Fitting a minibinder to a Pseudomonas fimbrial protein

A groove between two beta strands poses a double chemical problem: its backbone edges need hydrogen-bond partners, while its oily floor needs shelter from water. The site considered here, on a fimbrial protein from Pseudomonas, was of this kind.

The target sequence: MSGVILAPAPCIVNGNNTLTVPFGSNLVAAQIDGVNYRKQVPYTVTCGPQPTNDMTIELQGGGASFDRALLMTSKSNLGIKFLVGGAAWSLNSPVNFTYPTLPQMEAVLVAKPGSTLAGGAFSASATIVISLR

The starting minibinder, 88 residues long: DNNNKGPGPNGNEIVLTMRFRHRPAYLEYDPDDLTERQIRRIVRRYRREGRRDGYRVRLHDVVRDRRTGIITLILIYRQLDPDEDDDQ

Predicted complex (target, then binder):
């Protein structure tokens, strides 16, 4: 082991729990347009003493084949657009914030242009990474 | 009771895993002999050792306590993903 003593991680994200964002049953494919199926993502961050409150938030996950900025789902023609602070937010693209003011996060369903979505449910997963700057 | 299996087939949801990636370190030194060159040497050693332990290390700040004169080097340890360590 090195000769350094690391301090405990200063922040706990979402109480160390996963966060589930449900879109409900009976999605109407014609209404998947980047407007109608839009949800708040109510994450929390609680920090104790730390060397800086200048932080980043980043969404890590697999990109949709038709648009790599979108999070992929189990449906190849369906992706998920995220917004942070009201602005479009690409995968693997850190955004700055200053604790304790957390940026608003939203997720919205997006269909591949010109495609027909098959019926059935979708699933998706990703990791939200919060870091010190 | 023991029917608590994973989520049923509710579908149409995003599951987000939450992660915080950094840990600080606070290295205290006596005040009178620490030069910028010595700080660079110290930081280089800790960066090398941290890399062996799966961390990327950076010097965030150098702070002097006005009352005691003690100098604290504040290092930020970023946990590396396995893929980051495999690059040639």
């Amino acid at each position: 082991m090195s000769g350094v003593i690391l301090a405990p991680a200063p922040c706990i994200v979402n109480g160390n729990n996963t966060l589930t964002v449900p879109f409900g049953s009976n999605l109407v494919a014609a209404q998947i347009d980047g407007v109608n199926y839009r949800k708040q993502v109510p994450y929390t961050v609680t920090c104790g003493p730390q060397p800086t409150n200048d932080m980043t938030i980043e969404l890590q996950g697999g990109g949709a084949s038709f648009d790599r900025a979108l999070l992929m789902t189990s449906k190849s023609n369906l992706g998920i657009k995220f917004l942070v602070g009201g602005a479009a937010w690409s995968l693997n693209s850190p955004v700055n914030f200053t604790y304790p003011t957390l940026p608003q996060m939203e997720a919205v369903l997006v269909a591949k242009p010109g495609s027909t979505l098959a019926g059935g449910a979708f699933s998706a997963s990703a990791t939200i990474v919060i870091s010190l700057r | 009771d023991n029917n608590n299996k994973g989520p049923g087939p509710n579908g149409n949801e995003i599951v987000l895993t939450m992660r915080f990636r950094h840990r600080p370190a606070y290295l205290e030194y006596d005040p009178d002999d620490l030069t910028e060159r010595q700080i660079r040497r110290i930081v280089r050693r800790y960066r090398r050792e941290g890399r062996r332990d799966g961390y990327r290390v950076r010097l965030h700040d150098v702070v002097r306590d006005r009352r005691t004169g003690i100098i604290t080097l504040i290092l930020i340890y970023r946990q590396l993903d396995p893929d980051e360590d495999d690059d040639q």

All structures and binding effects were computed with a model, not measured.

The binder laid its first strand between the target's strands around Val21 and Ile128. Each step edited the incumbent, the best design so far. Below, edited residues belong to the binder, and the partners they touch belong to the target.

Step 1 changed His22 to Leu in the second strand, where the histidine lay against Ser131 and Leu132 and hydrogen-bonded to the Leu132 backbone. The edit was predicted to be severely damaging. No reliable binding mode emerged, perhaps because leucine's side chain cannot hydrogen-bond.

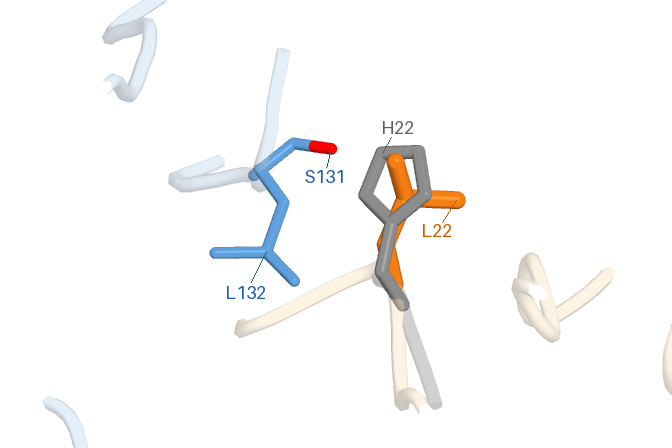
His22 to Leu, with the old side chain gray, the new one orange and the target's Ser131 and Leu132 blue. Each close-up shows one of several predicted models, with close polar atoms joined by dashes; some don't hold up in repeat predictions, and the text doesn't count them.

Step 2 combined Lys5 to Asn, in a loop without lasting contacts, His22 to Asn, beside Leu132, and His60 to Phe, where the third strand met Thr52. The modelled interface improved, and this became the incumbent. Asn22 preserved the backbone hydrogen bond, while Phe60 covered Pro51 as well as Thr52. A ring against proline is plausibly favorable, though no edit could be credited separately.

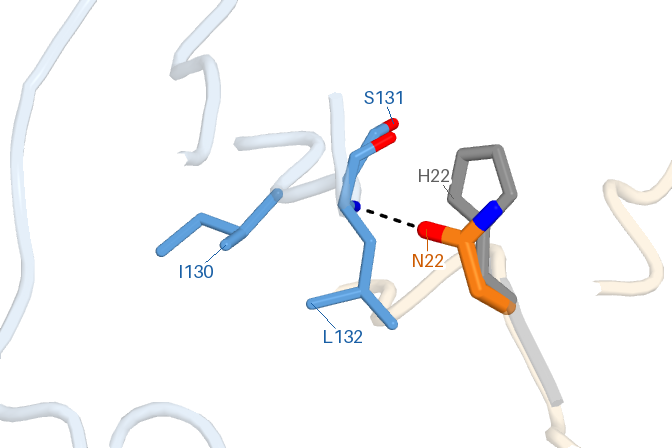
His22 to Asn beside the target's Ile130, Ser131 and Leu132.

Step 3 took Phe60 to Thr, replacing the ring over Pro51 and Thr52. The modelled interface deteriorated. Threonine only grazed Pro51 and was probably too short to cover this loop.

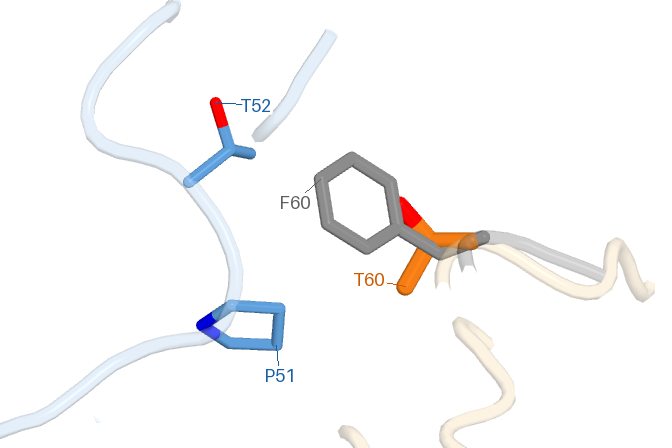
Phe60 to Thr with the target's Pro51 and Thr52.

At the same patch, step 4 changed Phe60 to Arg, which was predicted to be deleterious. Arginine formed a salt bridge with Asp54 and hydrogen bonds to Thr52 and the Arg133 backbone, but left Pro51, and some packing elsewhere lapsed. The polar gains apparently did not repay the nonpolar losses.

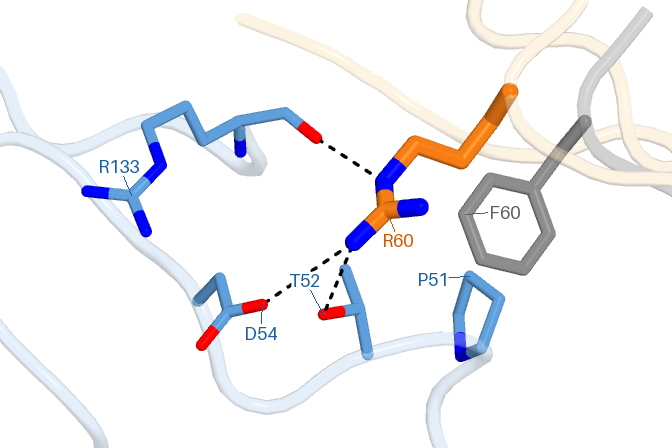
Phe60 to Arg among the target's Pro51, Thr52, Asp54 and Arg133.

Step 5 made Asn12 to Asp, Arg58 to His and Phe60 to Ala. From its loop, Asn12 had hydrogen-bonded to the backbones of Gly24 and Phe122; Arg58 had bonded to that of Arg133, and Phe60 had covered Pro51. The predicted damage was large, and the binder could not be placed reliably. Aspartate lacks asparagine's hydrogen-bond donor, but any of the three edits could have been responsible.

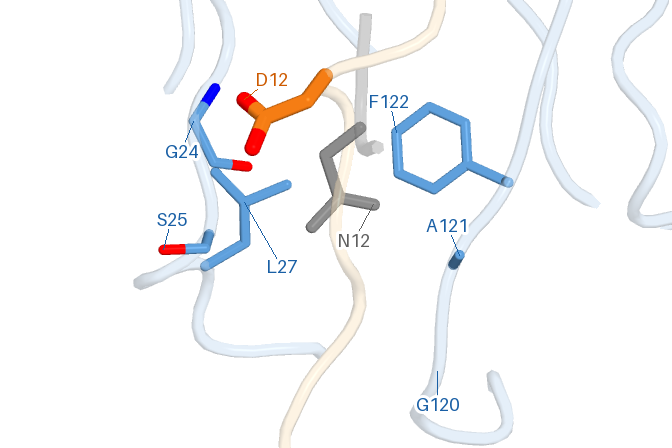
Asn12 to Asp near the target's Gly24, Leu27, Ala121 and Phe122.

Step 6 changed Arg23 to Lys in the second strand. Arginine had rested on Leu6 and Ala9 and bonded to the backbones of Leu6 and Ala7. The modelled interface deteriorated. Lysine held no lasting contact, suggesting that arginine's reach and shape mattered beyond its charge.

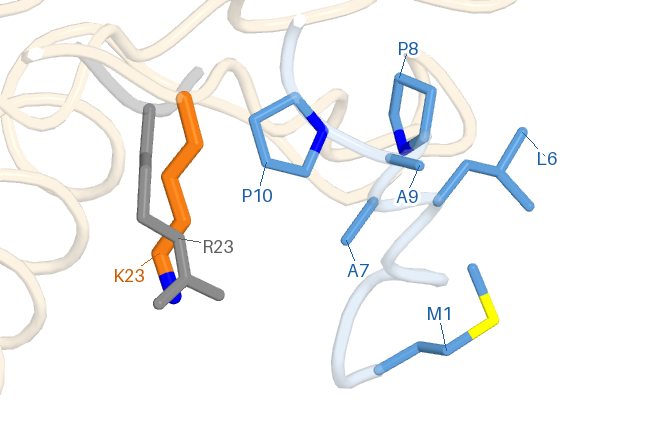
Arg23 to Lys alongside the target's Leu6, Ala7 and Ala9.

Step 7 joined Ile14 to Ser with Asn22 to Phe and Tyr77 to Ile. Ile14 had filled a pocket of Val21, Phe23, Ile80, Phe82 and Ala124, Asn22 had bonded to Leu132, and Tyr77 had touched Val4 and Leu6. Together they were predicted to be strongly deleterious. No dependable complex resulted; a small polar group in an oily pocket was one possible cause.

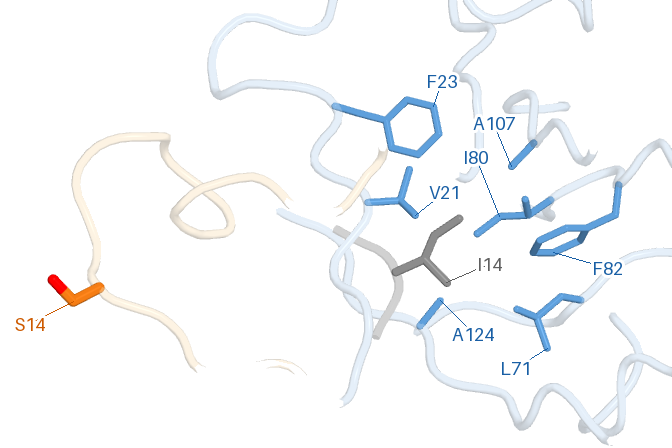
Ile14 to Ser, overlaid on the incumbent's pose, with the target's Val21, Phe23, Ile80 and Phe82.

In step 8 came Arg19 to Ile, Arg23 to Met and Arg58 to Thr. These arginine side chains had met Val129, the segment around Leu6, and Arg133, respectively. The modelled interface deteriorated sharply. Ile19 kept the strand pairing and touched Thr127 and Val129, whereas Met23 and Thr58 disengaged, making them the likelier culprits.

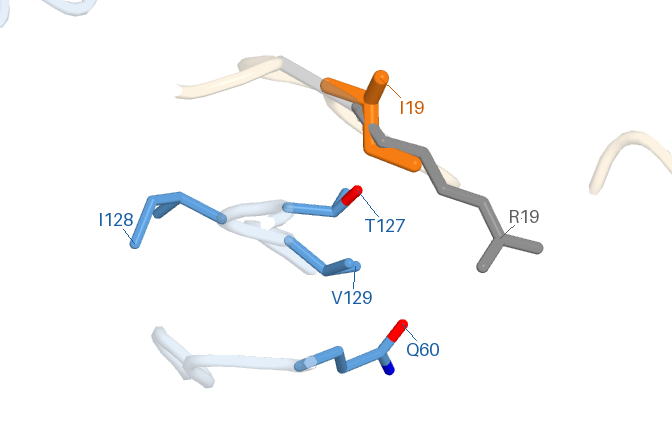
Arg19 to Ile by the target's Thr127, Ile128 and Val129.

Step 9 brought Leu16 to Val, Arg19 to Val and Phe60 to Ser. Leu16 had sat among the target's Leu19, Ala126 and Ile128, with the other two on Val129 and Pro51. The set was predicted to be highly damaging and gave no trustworthy structure. Shortening three side chains may have removed too much packing.

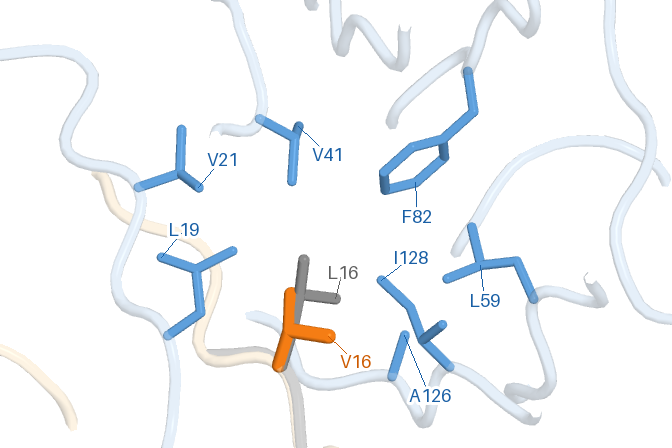
Leu16 to Val amid the target's Leu19, Ala126 and Ile128.

Step 10 changed Ile74 to Tyr, where the fourth strand leaned on Pro51. A large deterioration of the modelled interface followed. Tyrosine found no stable partner, and the binder's Arg23 lost its hydrogen bonds and its contact with Ala9, as though the bulkier ring had disturbed the surrounding fit.

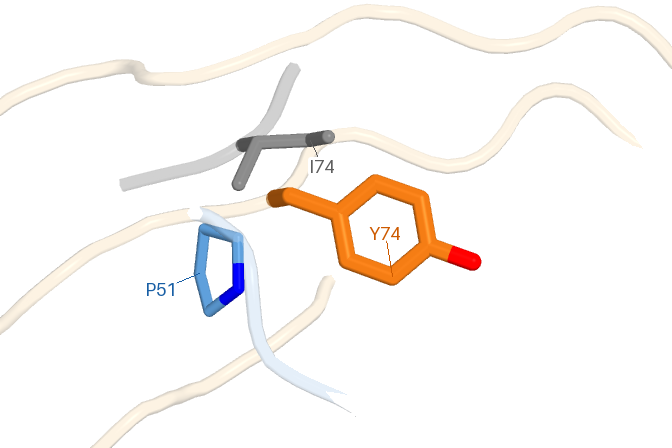
Ile74 to Tyr next to the target's Pro51.

Step 11 tried Ile14 to Phe in the pocket around Phe23 and Phe82. It was predicted to be neutral, and the incumbent stayed. The ring retained isoleucine's contacts and added Ala107, so the pocket seemed to accept extra bulk without rewarding it.

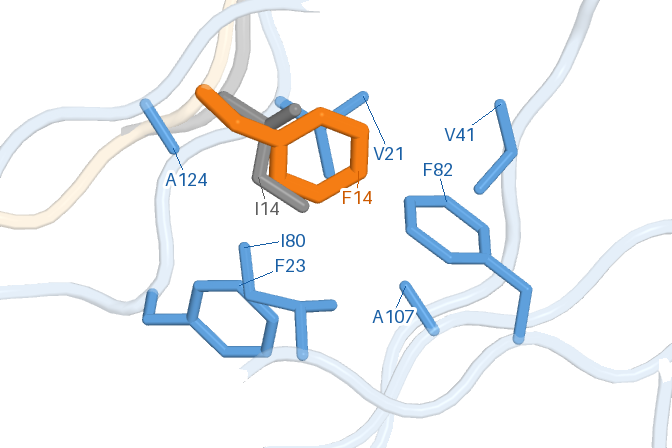
Ile14 to Phe with the target's Phe23, Ile80, Phe82 and Ala107.

Step 12 changed Asn22 to Tyr, replacing the amide bonded to the Leu132 backbone. The edit was predicted to be damaging. Tyrosine reached Ala9 and Met55 and hydrogen-bonded to Gln50, but gave up the backbone bond, and packing by the binder's Met18 and Phe20 shifted. The new contacts were apparently a poor trade.

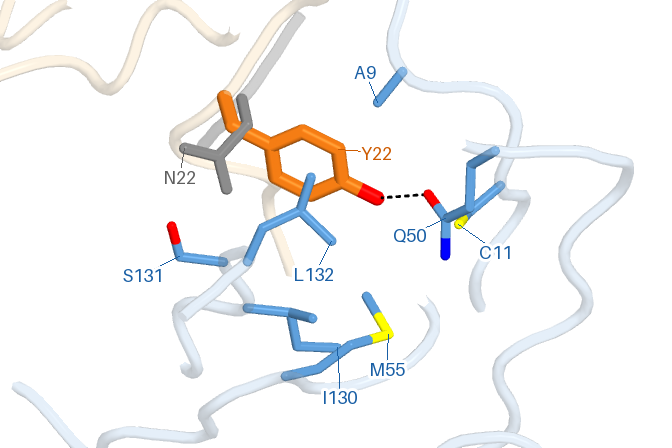
Asn22 to Tyr among the target's Ala9, Gln50, Met55 and Leu132.

Step 13 took Leu16 to Ser at its seat against the target's Leu19, Ala126 and Ile128. The modelled interface deteriorated greatly. The binder shifted, with serine touching Val13 and pairing its backbone with Ile128 instead of Leu19. Leucine's bulk probably helped to hold the strand in place.

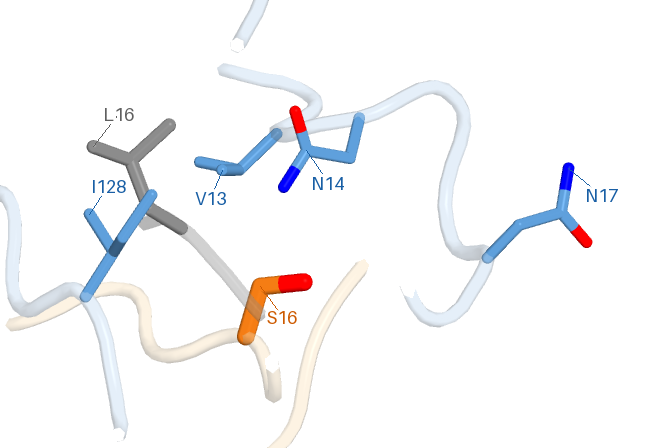
Leu16 to Ser, with the old binder overlaid on the variant's pose, near the target's Val13, Asn14 and Ile128.

Step 14 made Asn22 to Phe on its own, beside Ser131 and Leu132. The prediction was strongly deleterious. Phenylalanine touched both but formed no hydrogen bond. This position seemed to need a polar group, which might also explain why tyrosine suffered less than phenylalanine or leucine.

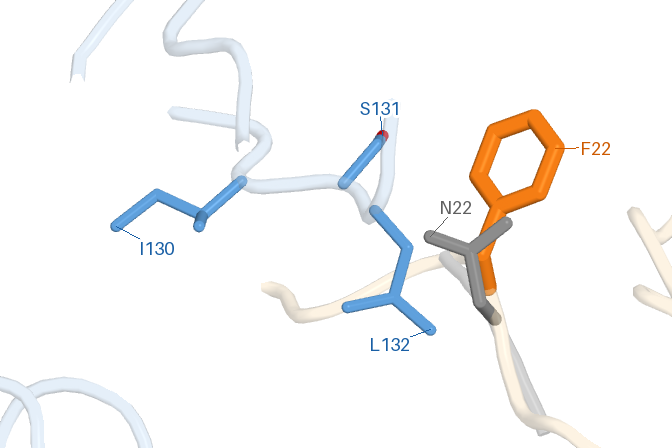
Asn22 to Phe beside the target's Ile130, Ser131 and Leu132.

Step 15 combined Asp1 to Ser at the free terminus, Ile14 to Val in the Phe82 pocket, and Phe20 to Ile. Phe20 had spanned Ala9, Pro10, Cys11, Val13, Met55, Ile130 and Leu132. The modelled interface deteriorated. Val14 no longer reached Phe23 or Phe82, and Ile20 kept only Val13 and Ile130, so both pockets were probably underfilled.

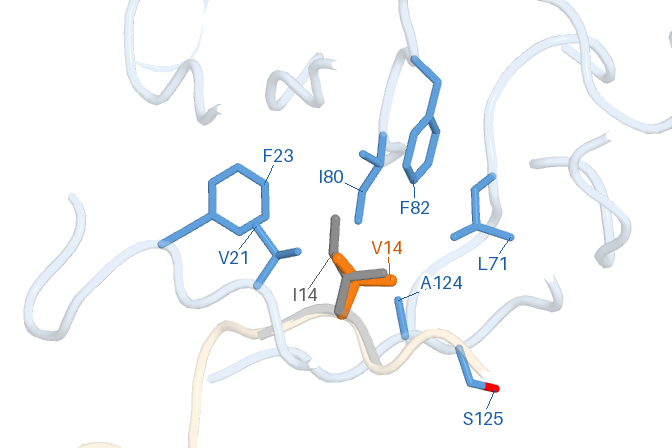
Ile14 to Val with the target's Val21, Phe23, Ile80 and Phe82.

Step 16 made Glu49 to Lys and Arg52 to Leu in the helix, plus Tyr77 to Arg in the fourth strand. Glu49 had brushed Ser2, Arg52 had no regular partner, and Tyr77 had covered Val4 and Leu6. Predicted to be severely damaging, the variant had no settled placement. A charge on that nonpolar patch may have contributed, though the helix edits could not be excluded.

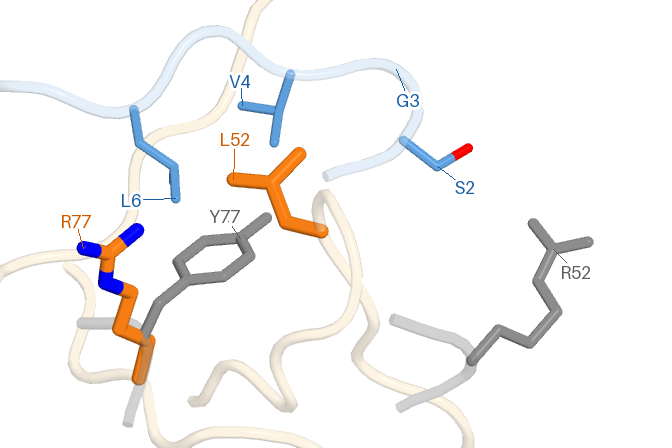
Tyr77 to Arg and Arg52 to Leu, overlaid on the incumbent's pose, near the target's Ser2, Val4 and Leu6.

Step 17 paired Asp1 to Ser and Asn3 to Gly, both without steady contacts, with Phe20 to Tyr in the pocket around Met55 and Ile130. This was predicted to be deleterious. Tyrosine hydrogen-bonded to Gln50 but lost Val13 and Leu132, hinting that the hydroxyl drew the ring away from its best packing.

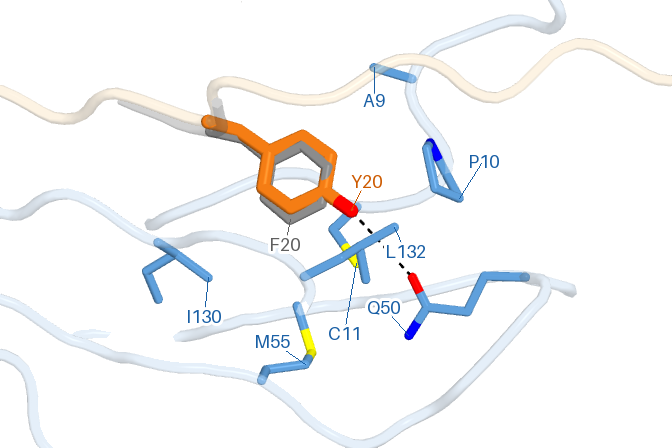
Phe20 to Tyr among the target's Gln50, Met55, Ile130 and Leu132.

Step 18 introduced Asn22 to Phe, Gly50 to Ala and Ile76 to Val. Asn22 and Ile76 had both engaged Leu132, while Gly50, in the helix, had no lasting partner. The modelled interface deteriorated steeply. Phe22 lacked the hydrogen bond and Val76 merely skimmed Pro51 and Leu132; judging by step 14, the phenylalanine could have sufficed.

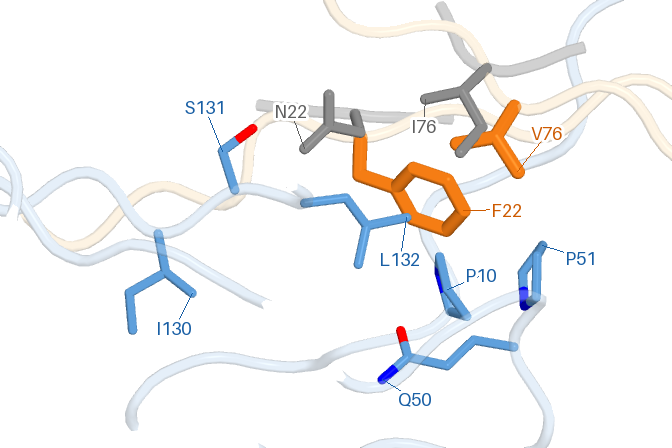
Asn22 to Phe and Ile76 to Val with the target's Pro51, Ser131 and Leu132.

Step 19 changed Pro24 to Val in the second strand. Proline had touched Ala7, Pro10 and Pro51 and shared a backbone hydrogen bond with Ala7. The edit was predicted to be beneficial and was kept. Valine touched only Pro51, and the binder's Arg23 lost its hydrogen bonds while still resting on Leu6 and Ala9. The contacts did not explain the gain, although valine generally suits a strand better than proline.

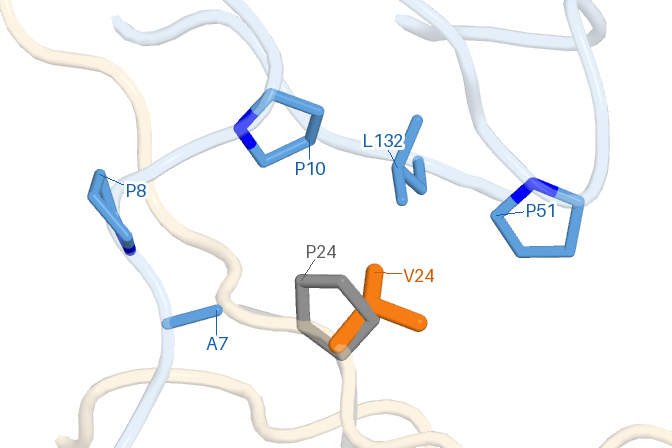
Pro24 to Val near the target's Ala7, Pro10 and Pro51.

That design was the best overall, carrying Lys5 to Asn, His22 to Asn, Pro24 to Val and His60 to Phe. Its interface was modelled with confidence and was greatly improved over the start.

The final sequence: DNNNNGPGPNGNEIVLTMRFRNRVAYLEYDPDDLTERQIRRIVRRYRREGRRDGYRVRLFDVVRDRRTGIITLILIYRQLDPDEDDDQ

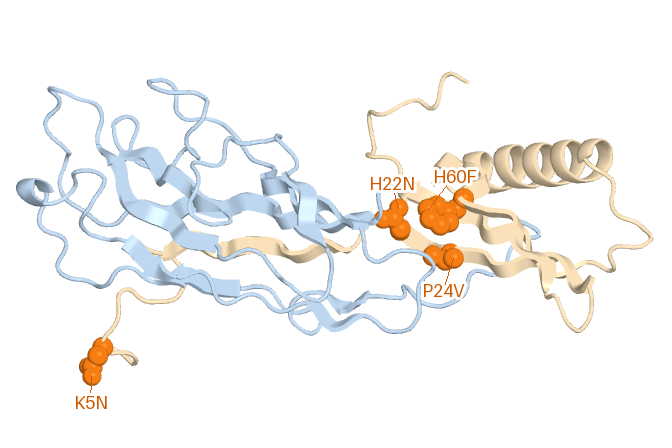
The final complex, with the target pale blue, the binder pale orange and the side chains that differ from the start as orange spheres.

The predictions favored a binder whose residues 12 to 21 paired their backbone with both edges of the groove and filled it with large nonpolar side chains: Ile or Phe at 14, Leu at 16 and Phe at 20. Beyond that strand, they preferred a compact hydrogen-bonding residue at 22 for the target's Leu132 backbone, Arg at 23, and Val24, Phe60 and Ile74 around the target's Pro51. The binder's Asn12, Arg58, Ile76 and Tyr77 looked worth keeping, though they were only edited in combinations. The predictions disfavored shrinking the groove-filling residues, putting Leu, Phe or Tyr at 22 or Tyr at 74, and trading nonpolar packing for extra polar contacts.